# A helical minibinder against a LytTR family protein

The target is a LytTR family DNA-binding domain-containing protein from Senegalimassilia, possibly a single domain of it: MVDPAEVEFVESERRKVRLHSVRGECIETYATLGQMLDMLPECFVHCHKSYLVNMACIVELRPSSVLLRSGREVPVSQRQRTSVRDSFFHYVGLNAR

The starting binder has 63 residues: SEREEEEAFYRFLQTLGRREALEAYFAEMGRADRALEAGIISEEEYNEIWRVLYRAALRPFRQ

This is the structural model for those sequences.
Amino acid sequence: MVDPAEVEFVESERRKVRLHSVRGECIETYATLGQMLDMLPECFVHCHKSYLVNMACIVELRPSSVLLRSGREVPVSQRQRTSVRDSFFHYVGLNAR
Amino acid sequence: SEREEEEAFYRFLQTLGRREALEAYFAEMGRADRALEAGIISEEEYNEIWRVLYRAALRPFRQ
Repeated sequence: MVDPAEVEFVESERRKVRLHSVRGECIETYATLGQMLDMLPECFVHCHKSYLVNMACIVELRPSSVLLRSGREVPVSQRQRTSVRDSFFHYVGLNAR
Repeated sequence: SEREEEEAFYRFLQTLGRREALEAYFAEMGRADRALEAGIISEEEYNEIWRVLYRAALRPFRQ
């Protein structure tokens, strides 16, 4: 059983996905990113055709990538750029009041 | 400069409530998105706008 809070991003390759932890550990399973998104908390979003990212682990959102707490950088596709940005800003909020 | 633009936008956002500040950020980024798509600005210019608005919008109040 994987603790979703420890997963920074999910990567797809053919019929499998890899869940990458903050500590660099990786778990592989048969699934699609869509199936994983249905099972994971709302803080996970599609950022690329091949990646989901945990918004709780984003240190910085850049135009074409996200920088994660581990120092890893995951690509953001041009197609997903605006939706990821919009989701991220709603997730973190601009002002607590 | 980028620093001056960031400060100006930050001060403007501080005059707004939370919802209005988010809307202002999205409106400005939306303009940049469309300008890039239309070829009016370069990728480099878009990235500069992104940095300015991003930093202003996520800057903690009075550090």

The site combines a target helix bearing Arg81, Arg85 and Phe89, the tail that follows it, and a strand and loop running from Glu60 to Pro63. The binder meets this surface with its second and third helices. Every structure and outcome described here is computed, and none rests on a binding measurement. Each mutant is made from the best design so far, the incumbent, and compared with it.

## The target helix and its tail

The first mutant combines L22A, M29K and L58S. Binder Leu22 lies against target Phe89 and Leu94, Met29 against target Arg85, and Leu58 against target Phe89. The mutant ranks far lower, and no reliable binding pose emerges. Shortening the leucines probably uncovers Phe89, while lysine brings positive charge toward Arg85, but these effects cannot be separated.

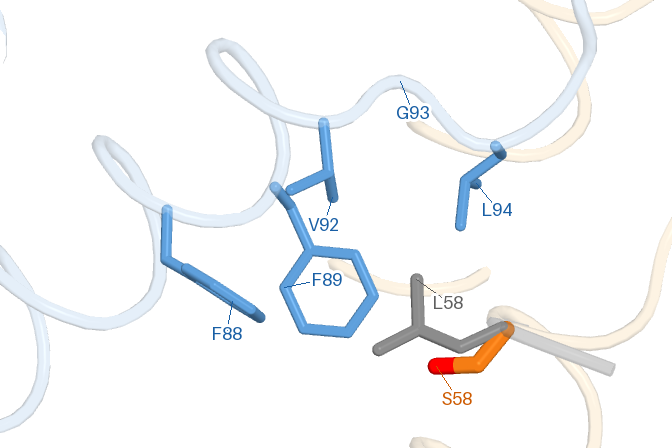
L58S is overlaid near target Phe89 and Leu94, with the old side chain gray, the new one orange and target residues blue. In every panel, a dashed line is a polar contact in that particular model; the description keeps to bonds found in a majority of the models.

R18Q and D33E alter binder Arg18, which touches target Asn95 and Arg97, and binder Asp33, which forms a salt bridge with target Arg85. Predicted affinity is much lower, and the binder cannot be placed with confidence. Glutamate keeps the charge but may be too long for the bridge, or glutamine may serve the tail poorly.

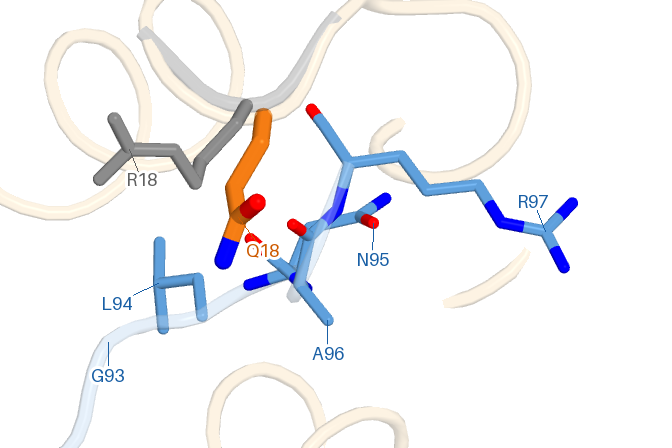
R18Q is overlaid beside the target segment from Gly93 to Arg97.

## Along the binder's third helix

E48R reverses the charge of binder Glu48, which has no lasting contact with the target. The replacement is computed to be favorable and joins the incumbent. Arg48 makes no lasting contact either, so direct interactions do not explain the gain.

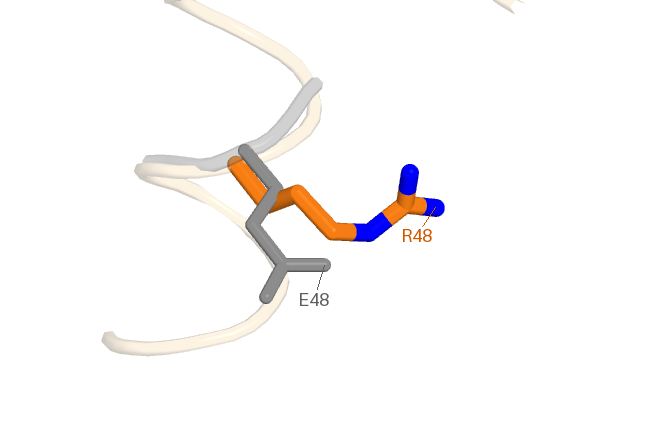
E48R is shown with no target residue near enough to draw.

P60V, F61L and R62Y change the end of the helix, where binder Pro60, Phe61 and Arg62 all lack a steady target partner. The modelled interface improves, and all three are carried forward. Binder Leu61 now rests on target Phe89, Val92 and Gly93, and Tyr62 on target Val92 and Ala96. Binder Arg18 also gains a hydrogen bond to the backbone of target Gly93. Removing proline may regularize the helix and let its end extend the hydrophobic interface, though no single replacement can take the credit.

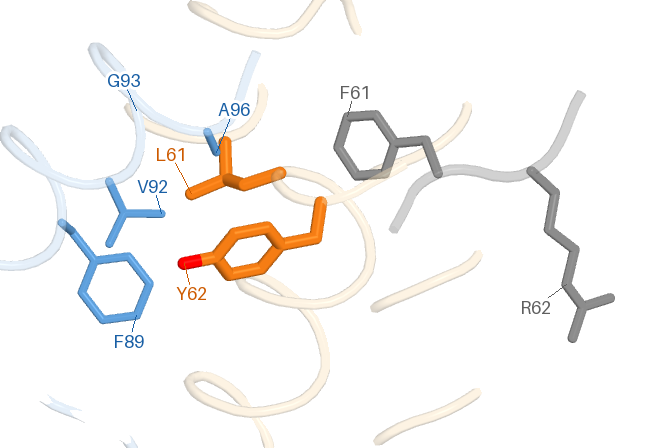
F61L and R62Y are overlaid with target Phe89, Val92, Gly93 and Ala96.

W50F exchanges one aromatic residue for another. Binder Trp50 hydrogen-bonds to the backbone of target Leu61 and lies among target Leu61, Arg62, Pro63, Arg81 and Arg85. This mutant ranks far below the incumbent. Phe50 still touches the strand and loop, but loses the hydrogen bond and both helix arginines, and several contacts elsewhere disappear. Tryptophan probably suits this position because its indole both spans the gap from strand to helix and offers an NH donor.

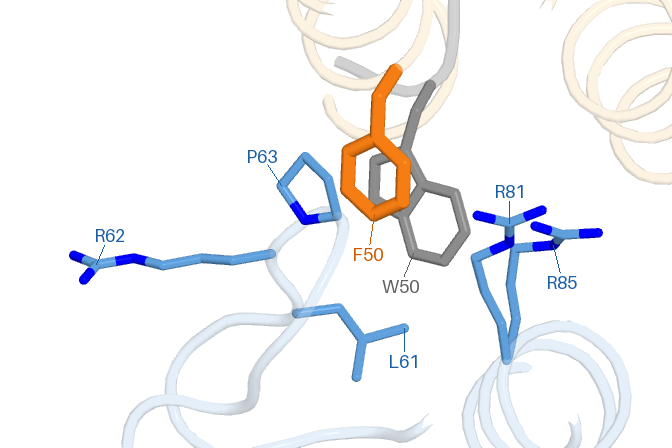
W50F is shown among target Leu61, Arg62, Pro63, Arg81 and Arg85.

R18E, Y46K and L61P come together. Binder Arg18 bonds to the backbone of target Gly93, Tyr46 touches target Arg81 and hydrogen-bonds to Arg85, and binder Leu61 covers target Phe89, Val92 and Gly93. The combination is computed to be strongly unfavorable, leaving no dependable pose. Proline may distort the helix, lysine may be repelled by the arginines, and glutamate's side chain cannot replace arginine as a donor.

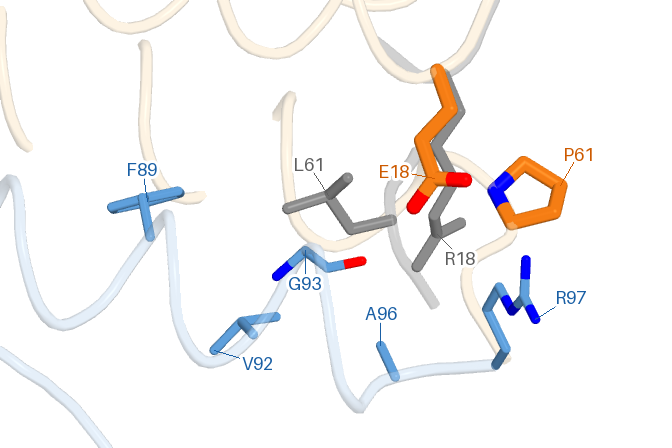
L61P and R18E are overlaid near target Phe89, Val92, Gly93 and Arg97.

Another mutant joins R48E, W50F and Y62R. Binder Arg48 has no steady partner, Trp50 bridges the target's strand and helix, and Tyr62 lies on target Val92 and Ala96. The modelled interface deteriorates sharply. Phe50 again keeps only the strand and loop contacts, while binder Glu48 and Arg62 hold nothing steadily. Since W50F alone causes a large drop, this says little about the two reversions.

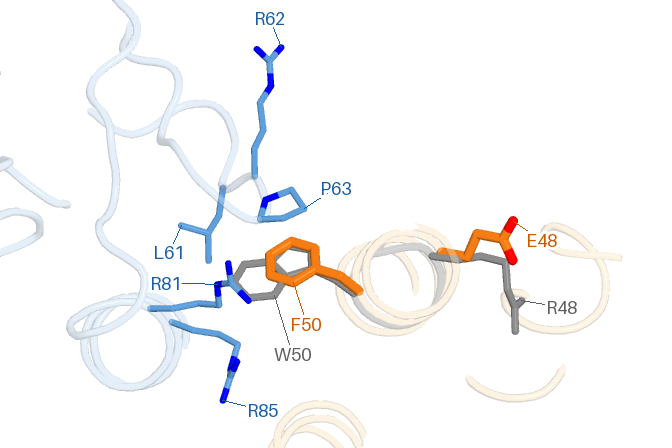
W50F and R48E appear with target Leu61, Pro63, Arg81 and Arg85.

## The target's strand edge and tail

R18W and Y54K replace binder Arg18, bonded to target Gly93, and binder Tyr54, which touches target Glu60, Leu61, Phe88 and Phe89 and hydrogen-bonds to that leucine's backbone. Predicted affinity is far lower. The binder adopts a different pose, with Trp18 against target Val2, Leu19 and Ile27, and Lys54 making a salt bridge and a backbone hydrogen bond with target Asp38. Lysine may be poorly tolerated in the largely hydrophobic original site, although the tryptophan could also drive the move.

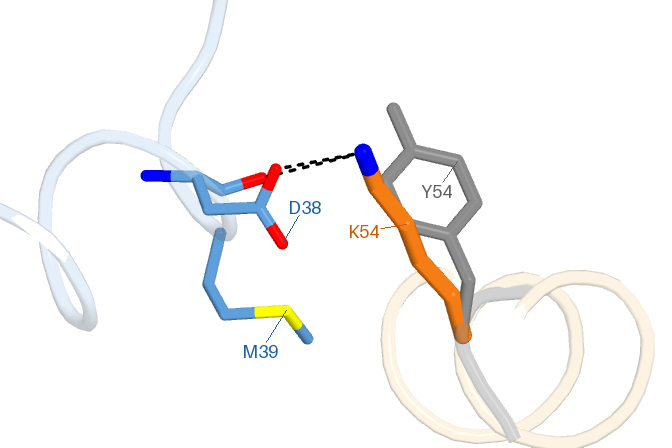
Y54K is overlaid beside target Asp38 and Met39.

L53G and Y54S replace binder Leu53, which has no steady target contact, and the same Tyr54 between the target's strand and phenylalanines. The mutant ranks higher and becomes the incumbent. Ser54 keeps the hydrogen bond to target Leu61 and still touches target Phe89. Binder Arg51 now reaches target Pro63, and binder Arg18 meets target Arg97 despite their like charges, while binder Leu61 leaves target Gly93. A smaller hydroxyl-bearing residue may let the helix settle better against the strand, but the glycine's share is unknown.

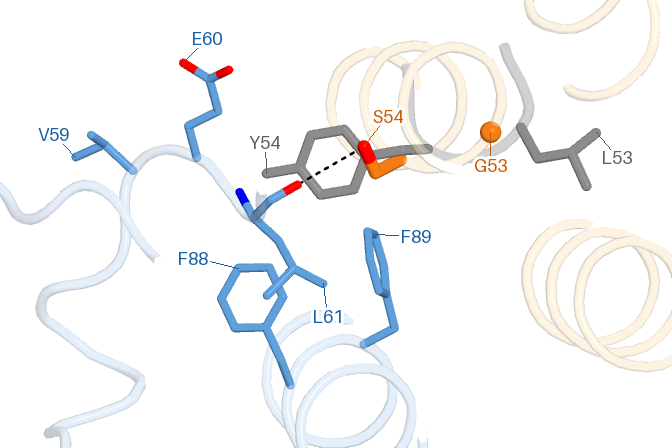
Y54S and L53G are shown with target Glu60, Leu61, Phe88 and Phe89.

R18V and N47L act at opposite ends of the site. Binder Arg18 now hydrogen-bonds to the backbone of target Val92, Gly93 and Ala96 and touches Arg97, while binder Asn47 rests on target Pro63. The pair is computed to be unfavorable. Val18 touches target Ala96 and Arg97 without those bonds, and Leu47 stays on Pro63. Binder Trp50 also loses its hydrogen bond. The missing backbone interactions plausibly cost more than the nonpolar replacements return.

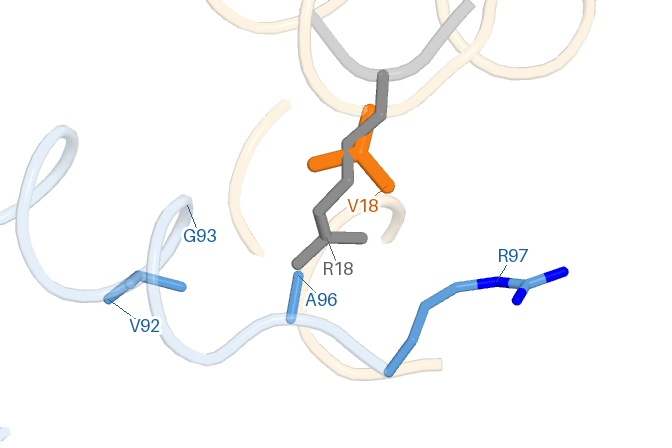
R18V is shown beside target Val92, Gly93, Ala96 and Arg97.

## Around target Arg81, Arg85 and Phe89

L22Q, D33E and R55V change binder Leu22 on target Phe89, Asp33 paired with target Arg85, and Arg55, which only grazes target Glu60. The mutant ranks much lower and has no convincing placement. Glutamine may be too polar for Phe89. D33E has now appeared in two large losses, which makes it suspect, but neither isolates it.

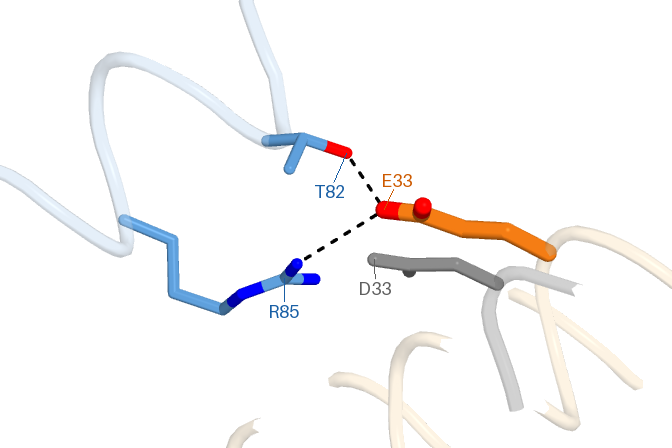
D33E appears next to target Thr82 and Arg85.

N47W and A57N enlarge binder Asn47, on target Pro63, and Ala57, on target Phe89. The modelled interface deteriorates greatly. Trp47 touches Pro63 and adds target Arg81, and Asn57 remains on Phe89, but binder Tyr25 loses target Arg85 and binder Arg18 loses target Arg97. Added bulk may shift the binder, or a polar amide may sit badly against the phenyl ring.

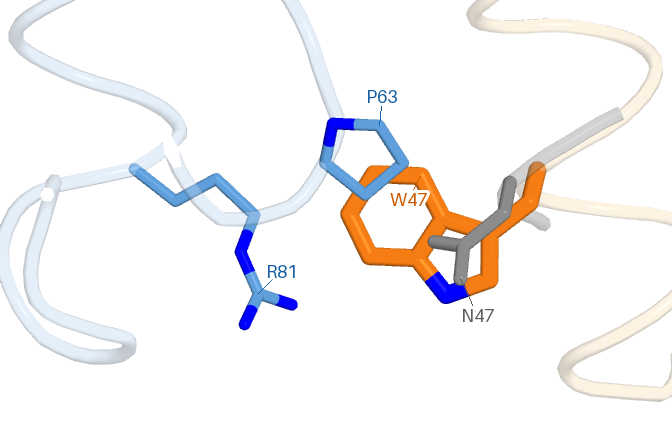
N47W is shown with target Pro63 and Arg81.

Y25I replaces binder Tyr25, which lies against both target Arg85 and Phe89. Predicted affinity falls steeply, and the pose becomes uncertain. This loss belongs to one position. A flat aromatic ring probably fits against the arginine and the phenylalanine in a way that shorter, branched isoleucine cannot.

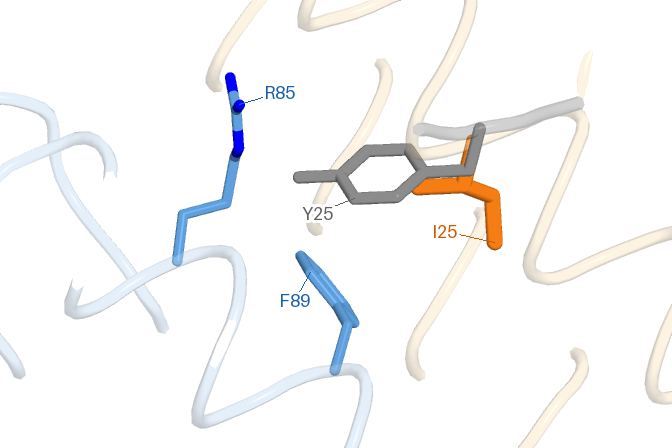
Y25I is shown against target Arg85 and Phe89.

N47D puts a charge on binder Asn47, the neighbor of target Pro63. The mutant ranks about level with the incumbent and is not kept. Asp47 retains Pro63 and forms a salt bridge with target Arg81, while binder Arg18 stops packing against target Arg97. The new bridge may only repay the cost of drawing its charges out of water.

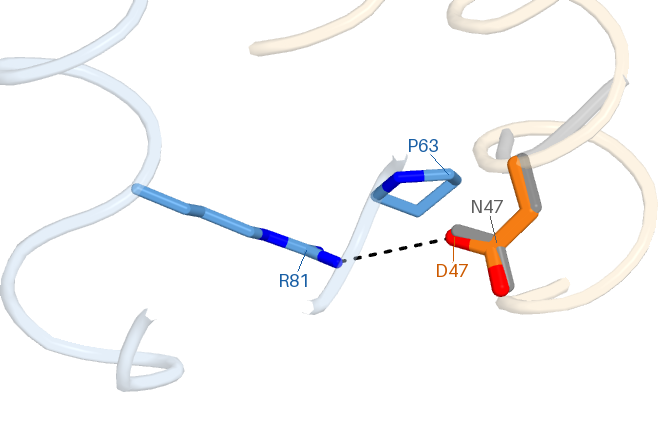
N47D appears alongside target Pro63 and Arg81.

E43L, Y46I and L61V affect binder Glu43, salt-bridged to target Arg81, Tyr46, which engages target Arg81 and Arg85, and binder Leu61, on target Phe89 and Val92. Together they are computed to be highly unfavorable, with no trustworthy pose. The arginines lose polar partners and valine may fall short of the hydrophobic patch, so any of the three could contribute.

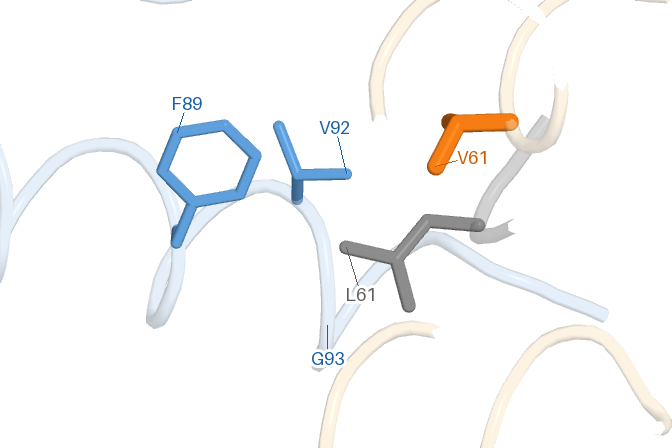
L61V is shown near target Phe89, Val92 and Gly93.

L22Y, R51T and Y62M replace binder Leu22 on target Phe89, Arg51 on target Pro63, and Tyr62 on target Val92 and Ala96. Predicted affinity is lower. Tyr22 keeps Phe89 and hydrogen-bonds to target His90, and binder Arg55 gains a salt bridge with target Glu60. However, Thr51 only brushes Pro63, Met62 holds only Val92, and binder Arg18 leaves target Arg97. The lost packing seems to outweigh the new polar contacts.

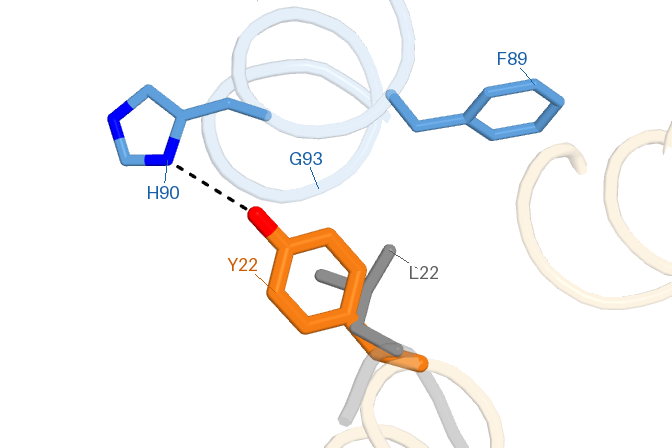
L22Y is shown with target Phe89, His90 and Gly93.

## The whole interface

The best design carries E48R, L53G, Y54S, P60V, F61L and R62Y, and ranks far higher than the start, with a confidently predicted interface: SEREEEEAFYRFLQTLGRREALEAYFAEMGRADRALEAGIISEEEYNRIWRVGSRAALRVLYQ

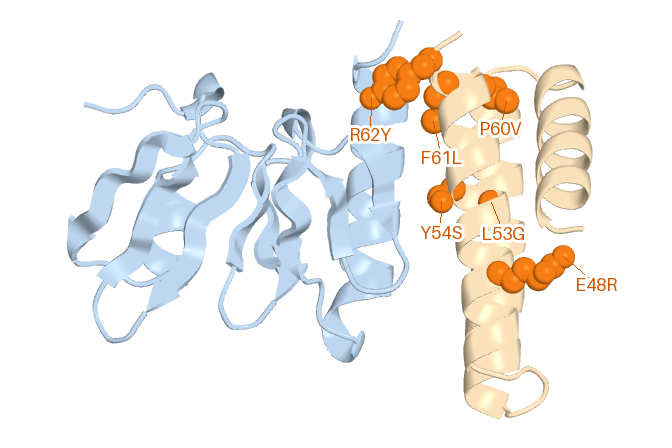
The final complex shows the target in pale blue and the binder in pale orange, with side chains changed from the start as orange spheres.

The predictions most clearly favor two aromatic residues on the binder: tryptophan at 50, spanning strand and helix while bonding to the backbone of target Leu61, and tyrosine at 25, against target Arg85 and Phe89. Phenylalanine at 50 and isoleucine at 25 are poor substitutes.

Other preferences come from combined replacements and are less certain. Around target Phe89 and Val92, the models favor nonpolar packing from binder Leu22, Ala57, Leu58 and Leu61, extended toward the tail by Tyr62. Target Arg81 and Arg85 are suited by the acids of binder Glu43 and Asp33 and the ring and hydroxyl of Tyr46. Exposed target backbone is served by hydrogen bonds from binder Arg18 and from a small Ser54, accompanied by Gly53. Away from the contacts, binder Arg48 is favored on its own, for reasons that remain unclear.

The predictions argue against stripping the nonpolar cover from target Phe89, placing lysine near the target's helix arginines or at binder position 54, and putting proline at binder position 61. An extra salt bridge does not by itself promise higher predicted affinity.